Nanobody mutants against an ASCH domain-containing protein

The target was an ASCH domain-containing protein from Alphaproteobacteria.

Target sequence: MPAPRDALEHFAFGDSPATADALLALVLQGKKTATCWAASQGLKGSAPNARYVVLDGAGAPRAVIESTELVQRRFDEVPADFAAEEGEGDLSRAHWAAVHEDCFTREGTFAPDMALWCERFRLVEIIGEGADQ

Starting nanobody (VHH), numbered sequentially along the chain: QVQLQESGGGLVQPGGSLRLSCAASGFTGYTLYESWVRQAPGEGREWVSRISGGGSYTNYADSVKGRFTIARDNVKNTLYLLMDSLKSDDTAVYYCARLVLTRGGPGGQTYWGQGTQVTVSS

Here is the predicted structure of the unmutated complex.
Amino acid sequence: MPAPRDALEHFAFGDSPATADALLALVLQGKKTATCWAASQGLKGSAPNARYVVLDGAGAPRAVIESTELVQRRFDEVPADFAAEEGEGDLSRAHWAAVHEDCFTREGTFAPDMALWCERFRLVEIIGEGADQ
Amino acid sequence: QVQLQESGGGLVQPGGSLRLSCAASGFTGYTLYESWVRQAPGEGREWVSRISGGGSYTNYADSVKGRFTIARDNVKNTLYLLMDSLKSDDTAVYYCARLVLTRGGPGGQTYWGQGTQVTVSS
Repeated sequence: MPAPRDALEHFAFGDSPATADALLALVLQGKKTATCWAASQGLKGSAPNARYVVLDGAGAPRAVIESTELVQRRFDEVPADFAAEEGEGDLSRAHWAAVHEDCFTREGTFAPDMALWCERFRLVEIIGEGADQ
Repeated sequence: QVQLQESGGGLVQPGGSLRLSCAASGFTGYTLYESWVRQAPGEGREWVSRISGGGSYTNYADSVKGRFTIARDNVKNTLYLLMDSLKSDDTAVYYCARLVLTRGGPGGQTYWGQGTQVTVSS
């Protein structure tokens, strides 16, 4: 019996409610199929083939995703195809690098050779607005 | 230094009521949601209830729906679980948890309290 959605790991993308909404929208549009975070933070409950509930910026569940690849890479060695799969801006590695340098600098973790967990995922389910009350 | 401190547990007869509290201090990030989770002896943790940071989304496990109410007092920075019509199956250690957005990527960090014991027995 598959685990109910409430038992799955819940998270939101980004570091603010506005960023969580924007990045979720990219997932729902099929534009974002990858994410990364500083490896110094650990795995954060990620595992290959695990499923997660993605929250909007108000904390409401909006999507279920499934991890399909989880690898560690240096920031300066993230390939262009992965950067494009994060779905942001013009999809270039240069844009990805600028956005993520800014994010990791705000976290205090940035270095050009910092280790990242790089995760690819697929959208499994879209959760309707207000459906779970 | 962030802290979650539960209180309000105790021994109660079946059909009775309790109010659990979870006082939070030291948090500076945006709270995305707060939740109650319980663990019965010899069992895994079972999610009980969740409330979003803005309060607009609440949800309950089927086993407690209609009997338990989650609430938050933003002035006191305190989360509550109001438990009515308690049954022996509700006997467990109850933990509060808070998911806080503090970092990029798959987001945030979950903080846990130390738990408070609820025992329902005649």

All structures and effects described here were predicted, and none rests on a binding measurement.

The first mutant was Tyr57Lys + Asn59Thr + Leu101Asn, spanning the nanobody's CDR2 and CDR3. The starting design could not be placed reliably on the target, so the old residues had no known contacts. Predicted binding was reduced. The mutant had no dependable placement either, which left the result without a structural explanation.

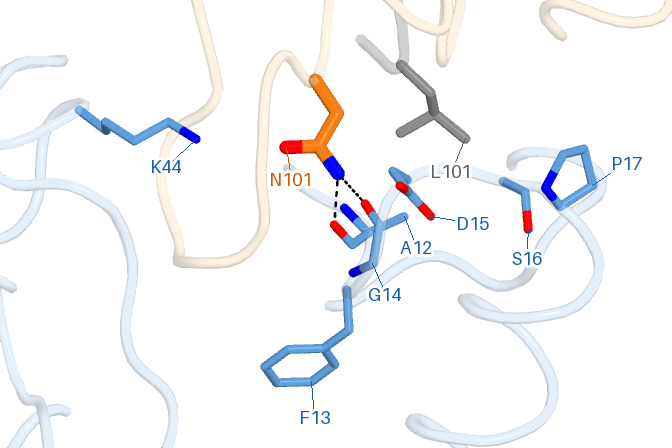
Leu101Asn near target residues Ala12 to Pro17 and Lys44, with the old side chain gray, the new one orange and the target's residues blue. These views use one predicted model apiece and draw its polar contacts as dashes; some don't hold up in repeat predictions, and the text doesn't count them.

Arg50Lys + Gly105Glu changed a CDR2 and a CDR3 residue of the starting design, both without known partners. Predicted binding was essentially unchanged, and the pair was not kept. Lys50 hydrogen-bonded to the backbone of target Asp6 and Glu105 grazed target Gly14 and Asp15, apparently for no net benefit.

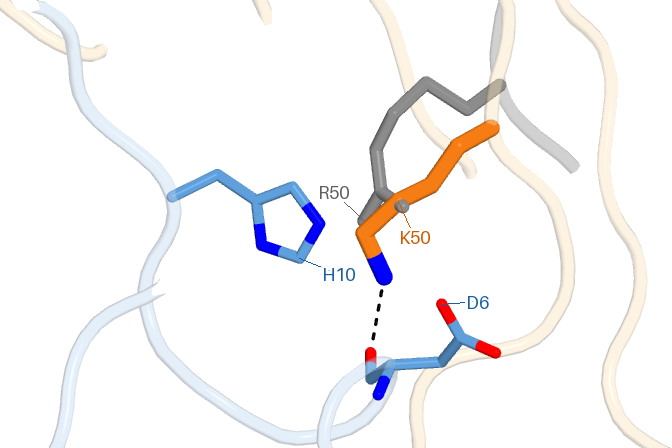
Arg50Lys with target Asp6 and His10.

Tyr57Phe + Thr58Arg altered two CDR2 neighbors whose contacts were likewise unknown. The pair was expected to hurt binding. With no trustworthy model of the complex, the loss of the tyrosine hydroxyl could not be weighed against the new positive charge beside it.

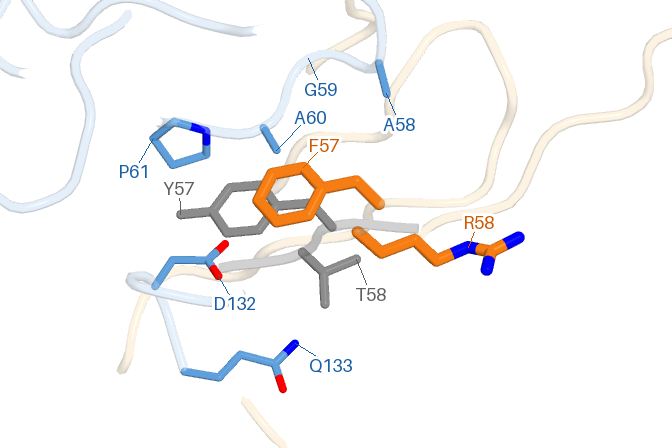
Tyr57Phe + Thr58Arg with target Ala58 to Pro61, Asp132 and Gln133.

Asn59Tyr + Leu101Ile + Arg103Ala was also made on the unplaced starting design. It enlarged a CDR2 side chain, shifted the branching of one in CDR3 and removed a charge. It was predicted to weaken binding, and its position on the target was too uncertain to suggest why.

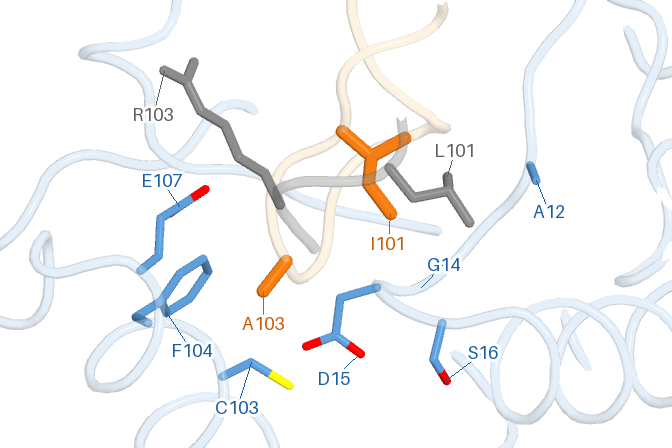
Leu101Ile + Arg103Ala with target residues including Asp15, Cys103, Phe104 and Glu107.

Tyr30Phe + Leu32Ile + Tyr57Trp replaced CDR1 and CDR2 residues that had no assigned contacts. Predicted binding was reduced, although each side chain stayed within its aromatic or aliphatic class. No reliable interface emerged to explain the loss.

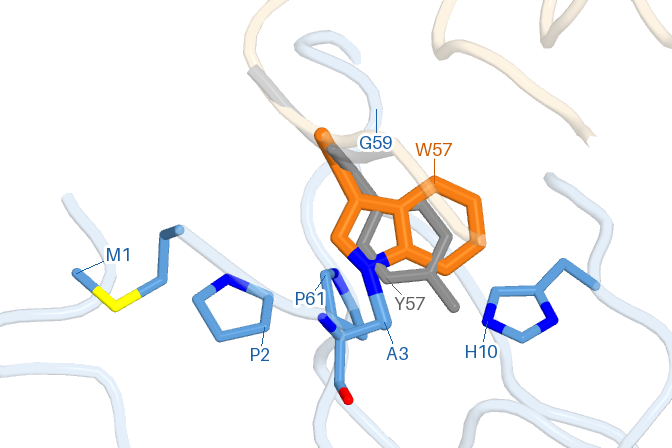
Tyr57Trp with target residues including His10, Gly59 and Pro61, the old binder laid onto the new pose.

Leu101His + Arg103Ser + Pro106Tyr changed three CDR3 residues, again without known partners. Together the mutations were expected to hurt binding. The binding mode remained unresolved, and the starting design stayed the current lead.

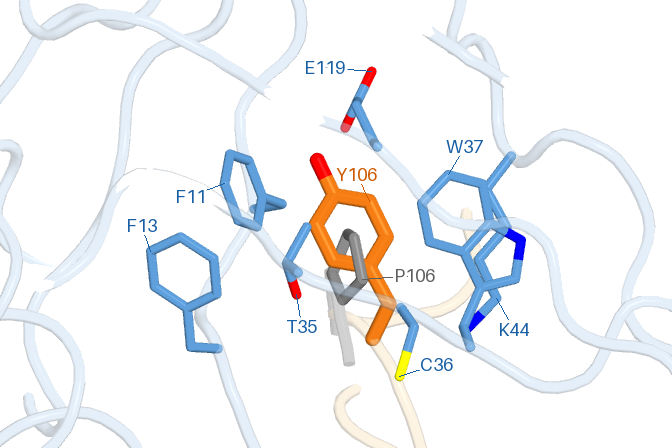
Pro106Tyr with target residues including Phe11, Phe13, Trp37 and Lys44.

Pro106Phe alone put an aromatic ring in place of the CDR3 proline, whose contacts were undefined. Predicted binding was improved, and this mutant became the current lead. The nanobody now had a well-defined position, with Phe106 resting against target His100, Cys103 and Phe104 and its backbone hydrogen-bonded to target Lys44. In this version of the loop, the larger ring probably helped anchor CDR3 on a largely nonpolar patch.

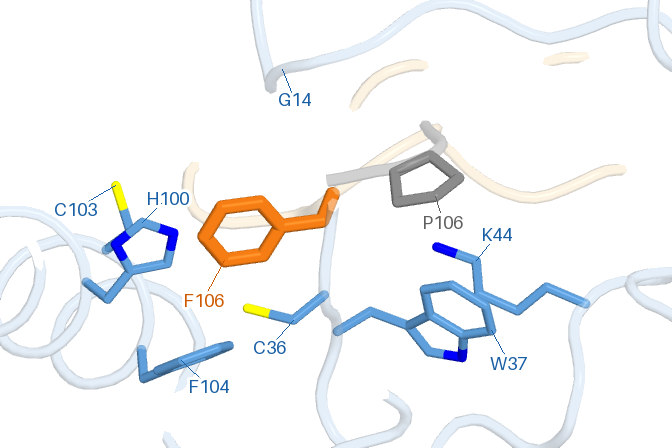
Pro106Phe with target residues including Lys44, His100, Cys103 and Phe104, the old binder laid onto the new pose.

Tyr57Ser shortened a CDR2 residue that lay against target Ala60 in the current lead. It was predicted to weaken binding greatly, and the nanobody could no longer be placed reliably. Serine retains a hydroxyl but lacks the ring and reach of tyrosine. The earlier mutants carrying lysine, phenylalanine or tryptophan here were consistent with a need for tyrosine itself, though each included other mutations.

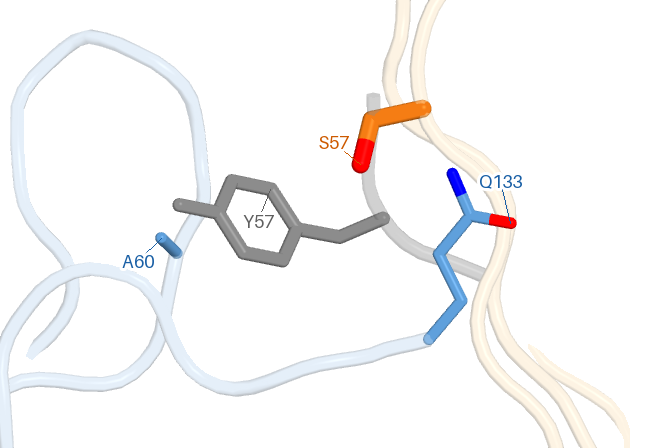
Tyr57Ser with target Ala60 and Gln133.

Gly104Leu added a side chain to a CDR3 residue whose backbone hydrogen-bonded to target Asp15. The mutation was expected to hurt binding and was not kept. No dependable complex was obtained, but leucine may have crowded the site or disfavored a backbone turn that glycine adopts easily.

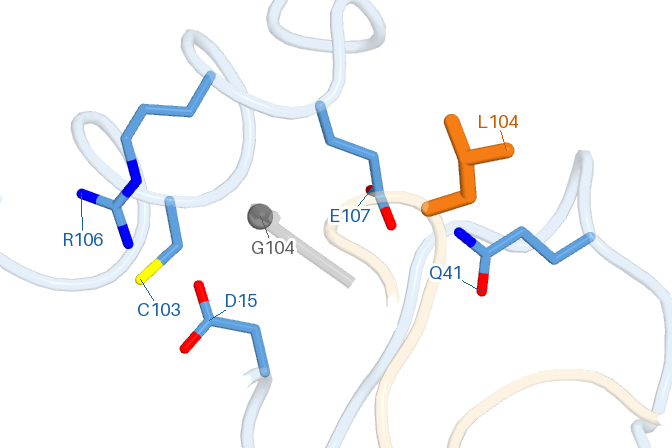
Gly104Leu with target residues including Asp15, Arg106 and Glu107, the mutant laid onto the earlier design's pose.

Arg103Gly + Phe106Pro + Gly107Met restored the proline and changed two residues near it. Arg103 had only brushed target Asp15, Arg106 and Glu107, Phe106 had covered target His100, Cys103 and Phe104, and Gly107 had shared a backbone hydrogen bond with target Gly14. Predicted binding was greatly improved, making this the current lead.

The Gly103 backbone now bonded to target Asp15 and Arg106. Pro106 and Met107 both paired with the backbone of target Gly14, while the proline ring met target Trp37, Cys103 and Phe104 and the methionine lay along target Trp37 and Lys44. Elsewhere, nanobody Tyr33, Trp47 and Leu101 gained contacts with target His10, Ala7 and Pro17, respectively. A flexible glycine and added nonpolar surface may have seated the loop more closely, but no single mutation could be credited.

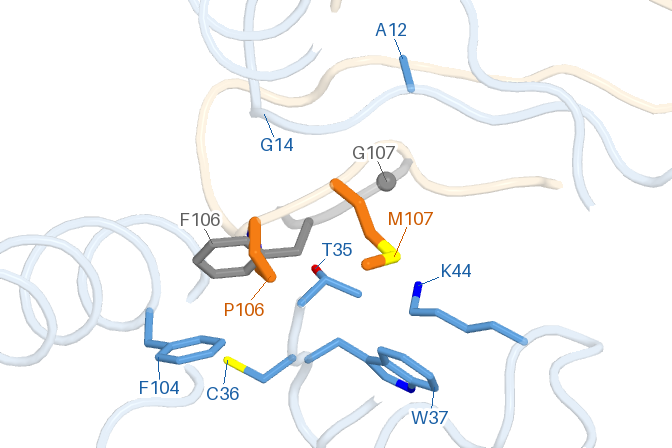
Phe106Pro + Gly107Met with target residues including Gly14, Trp37, Lys44 and Phe104.

Asn59Tyr + Pro106Thr replaced a CDR2 asparagine hydrogen-bonded to target Asp6 and the proline nestled against target Trp37, Cys103 and Phe104. Predicted binding was sharply reduced. Tyr59 found no lasting partner. Thr106 kept the bond to target Gly14 and added one to the backbone of target Cys36, but retained only Phe104 of the three nonpolar contacts. Nanobody Gln109 lost its bond to target Glu107, and framework Trp47 moved from target Asp6 to Glu9. The new hydrogen bond apparently could not make up for these losses.

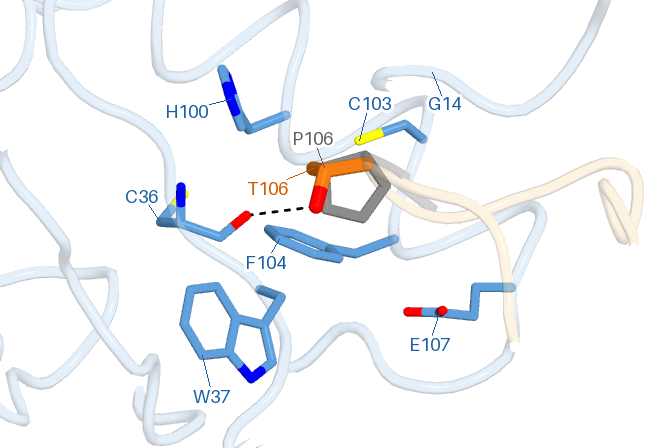
Pro106Thr with target residues including Gly14, Cys36, Trp37 and Phe104.

Gly105Pro + Met107Gln changed a glycine paired with the backbone of target Cys103 and the methionine that contacted target Gly14, Trp37 and Lys44. The pair was expected to hurt binding severely, and no clear binding mode remained. Proline restricts the backbone and lacks an amide hydrogen, while glutamine is more polar than methionine, so either could have unseated the loop.

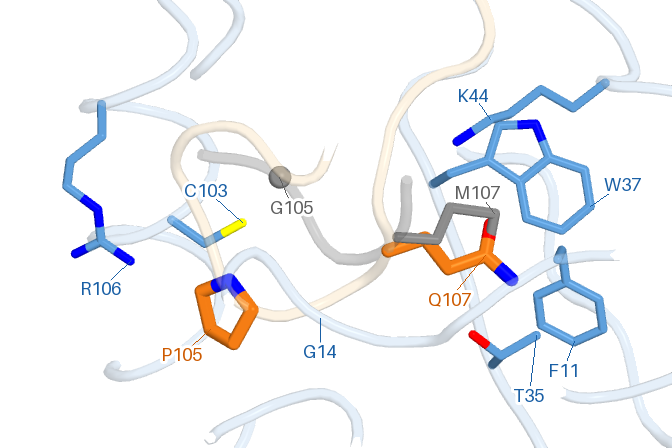
Gly105Pro + Met107Gln with target residues including Gly14, Trp37, Lys44 and Cys103.

Arg50His + Pro106Trp replaced an arginine that hydrogen-bonded to target His10 and the backbone of Asp6, along with the proline on target Trp37, Cys103 and Phe104. This mutant was predicted to weaken binding greatly, and its contacts could not be established. Histidine may have been too short to bridge the arginine's partners, or tryptophan too bulky for the seated loop.

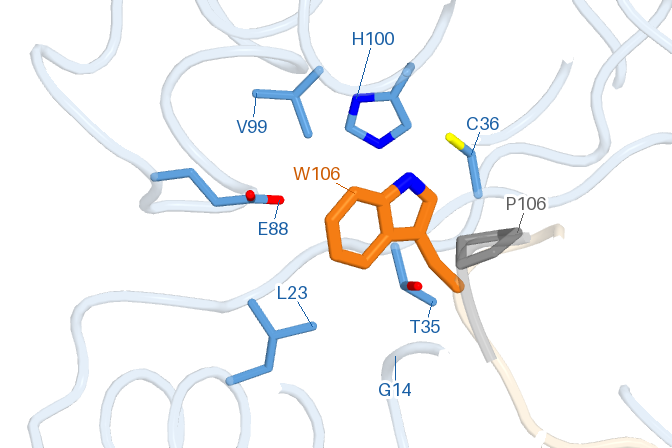
Pro106Trp with target residues including Gly14, Thr35, Cys36 and His100.

Tyr33Val + Gly108Ser changed a CDR1 tyrosine that touched target His10 and Leu55 and bonded to the His10 backbone, plus a CDR3 glycine paired with the backbone of target Ala12. The combination was predicted to strengthen binding and became the current lead.

Ser108 kept the backbone pairing, added a side-chain hydrogen bond to the backbone of target Ala12 and fitted against that residue. Val33 touched target Gly59. Nanobody Leu99 left target Phe11 for His10 and Leu55, and nanobody Leu32 reached target Ala58. The serine may have secured CDR3 while Leu99 took over the tyrosine's packing, although the two mutations were not tested separately.

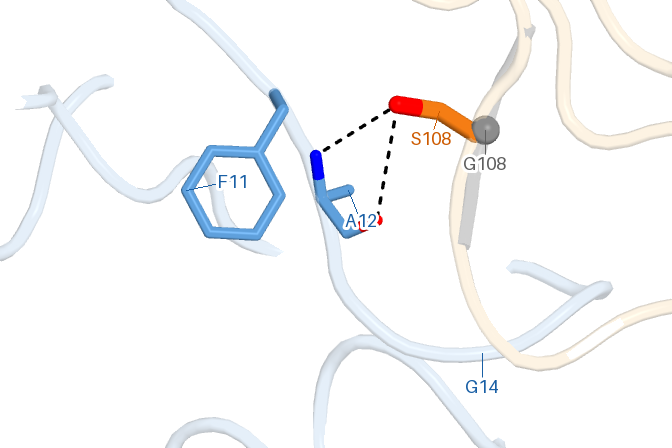
Gly108Ser with target Phe11, Ala12 and Gly14.

Gly105Arg + Pro106Phe replaced the glycine bonded to target Cys103 and the proline against target Trp37, Cys103 and Phe104. Predicted binding was reduced. Arg105 formed a salt bridge with target Glu107 but came close to the positive charge of target Lys44, and Phe106 exchanged target Trp37 for His100. Nanobody Gly103 lost its bonds to target Asp15 and Arg106, and Met107 lost its bond to target Gly14. The larger side chains probably disturbed the backbone pairing, so the earlier benefit of phenylalanine may have depended on the loop around it.

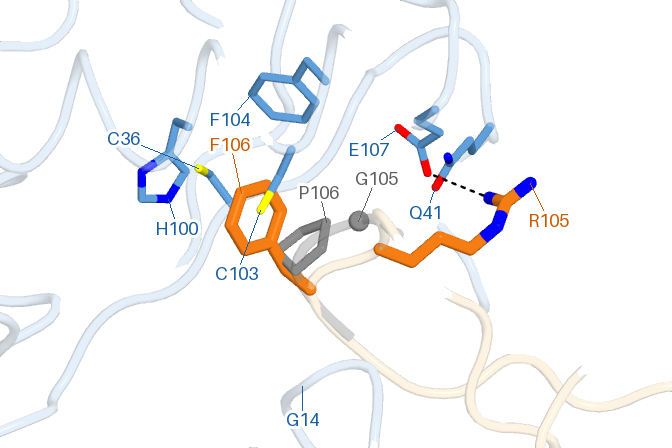
Gly105Arg + Pro106Phe with target residues including His100, Cys103, Phe104 and Glu107.

Thr102His + Ser108Thr changed a threonine that only skimmed target Asp15 and the serine bonded to target Ala12. Predicted binding was about the same, and the current lead was retained. His102 stayed peripheral, while Thr108 reproduced the serine's contacts, probably because it also has a hydroxyl close to the backbone. Packing shifted around nanobody Leu32, Leu99 and Pro106 with no evident net effect.

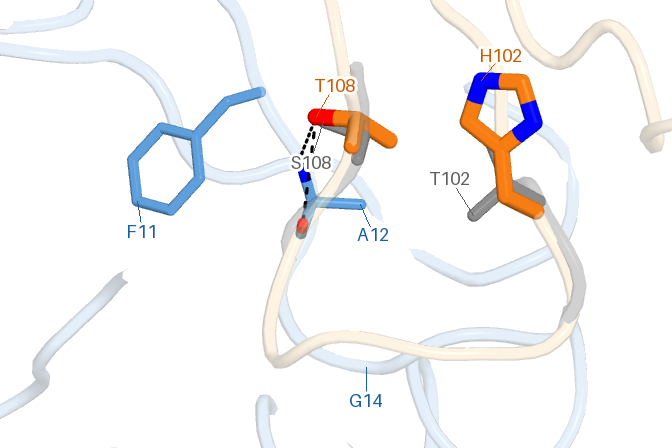
Thr102His + Ser108Thr with target Phe11, Ala12 and Gly14.

Val33Ser made a polar residue of the CDR1 valine touching target Gly59. It was expected neither to help nor to hurt appreciably, and was not carried forward. Ser33 made only glancing contact with target Leu55, while nanobody Arg50 gained a salt bridge with target Asp6. Either the valine contributed little or the new bridge offset its loss.

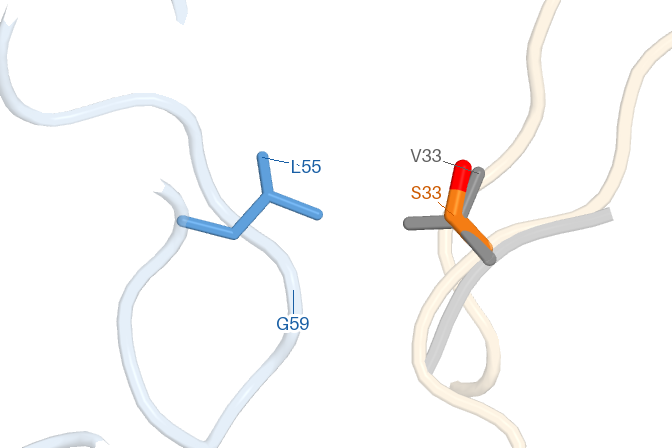
Val33Ser with target Leu55 and Gly59.

Leu32His replaced a CDR1 leucine that lay across target Gly57, Ala58 and Gly59. Predicted binding was greatly reduced. His32 touched target Leu55, Gly57 and Gly59 and hydrogen-bonded to the backbone of target Asp56 and Gly59, so the contacts alone did not explain the loss. One possibility is that removing water from the polar ring cost more than those bonds returned.

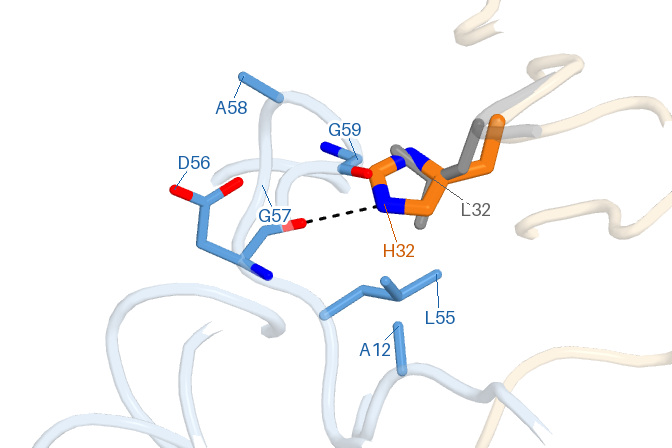
Leu32His with target Ala12 and Leu55 to Gly59.

The best design overall was Tyr33Val + Arg103Gly + Gly107Met + Gly108Ser, with position 106 back at its original proline. Its predicted binding was greatly improved over the start, and its interface was modelled with confidence.

Final sequence: QVQLQESGGGLVQPGGSLRLSCAASGFTGYTLVESWVRQAPGEGREWVSRISGGGSYTNYADSVKGRFTIARDNVKNTLYLLMDSLKSDDTAVYYCARLVLTGGGPMSQTYWGQGTQVTVSS

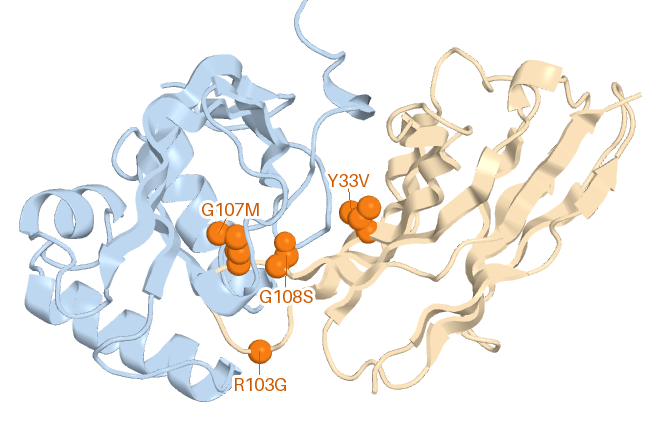
The whole final complex, with the target pale blue, the nanobody pale orange and the side chains that differ from the start as orange spheres.

The predictions favored a CDR3 whose backbone could hydrogen-bond to target Ala12, Gly14 and Asp15 and to helical Cys103. In the best design this meant glycines at nanobody positions 103 to 105, followed by a compact proline and a flexible, nonpolar methionine around target Trp37. Position 108 suited a small hydroxyl side chain, either serine or threonine. On either side, nanobody Leu101 covered target Asp15 to Pro17, and Gln109 bonded to target Gln41, Lys44 and Glu107.

Outside CDR3, the predictions favored keeping nanobody Arg50, Tyr57 and Asn59 as hydrogen-bond partners for target Asp6, and a nonpolar Leu32 against the target loop from Gly57 to Gly59. Position 33 accepted valine or serine, and peripheral position 102 appeared tolerant. The clearest things to avoid, each tested alone, were histidine at 32, serine at 57 and leucine at 104. Combined mutants also argued against replacing Gly105, Pro106 or Met107 once the loop was seated, even where the change brought a new hydrogen bond or salt bridge.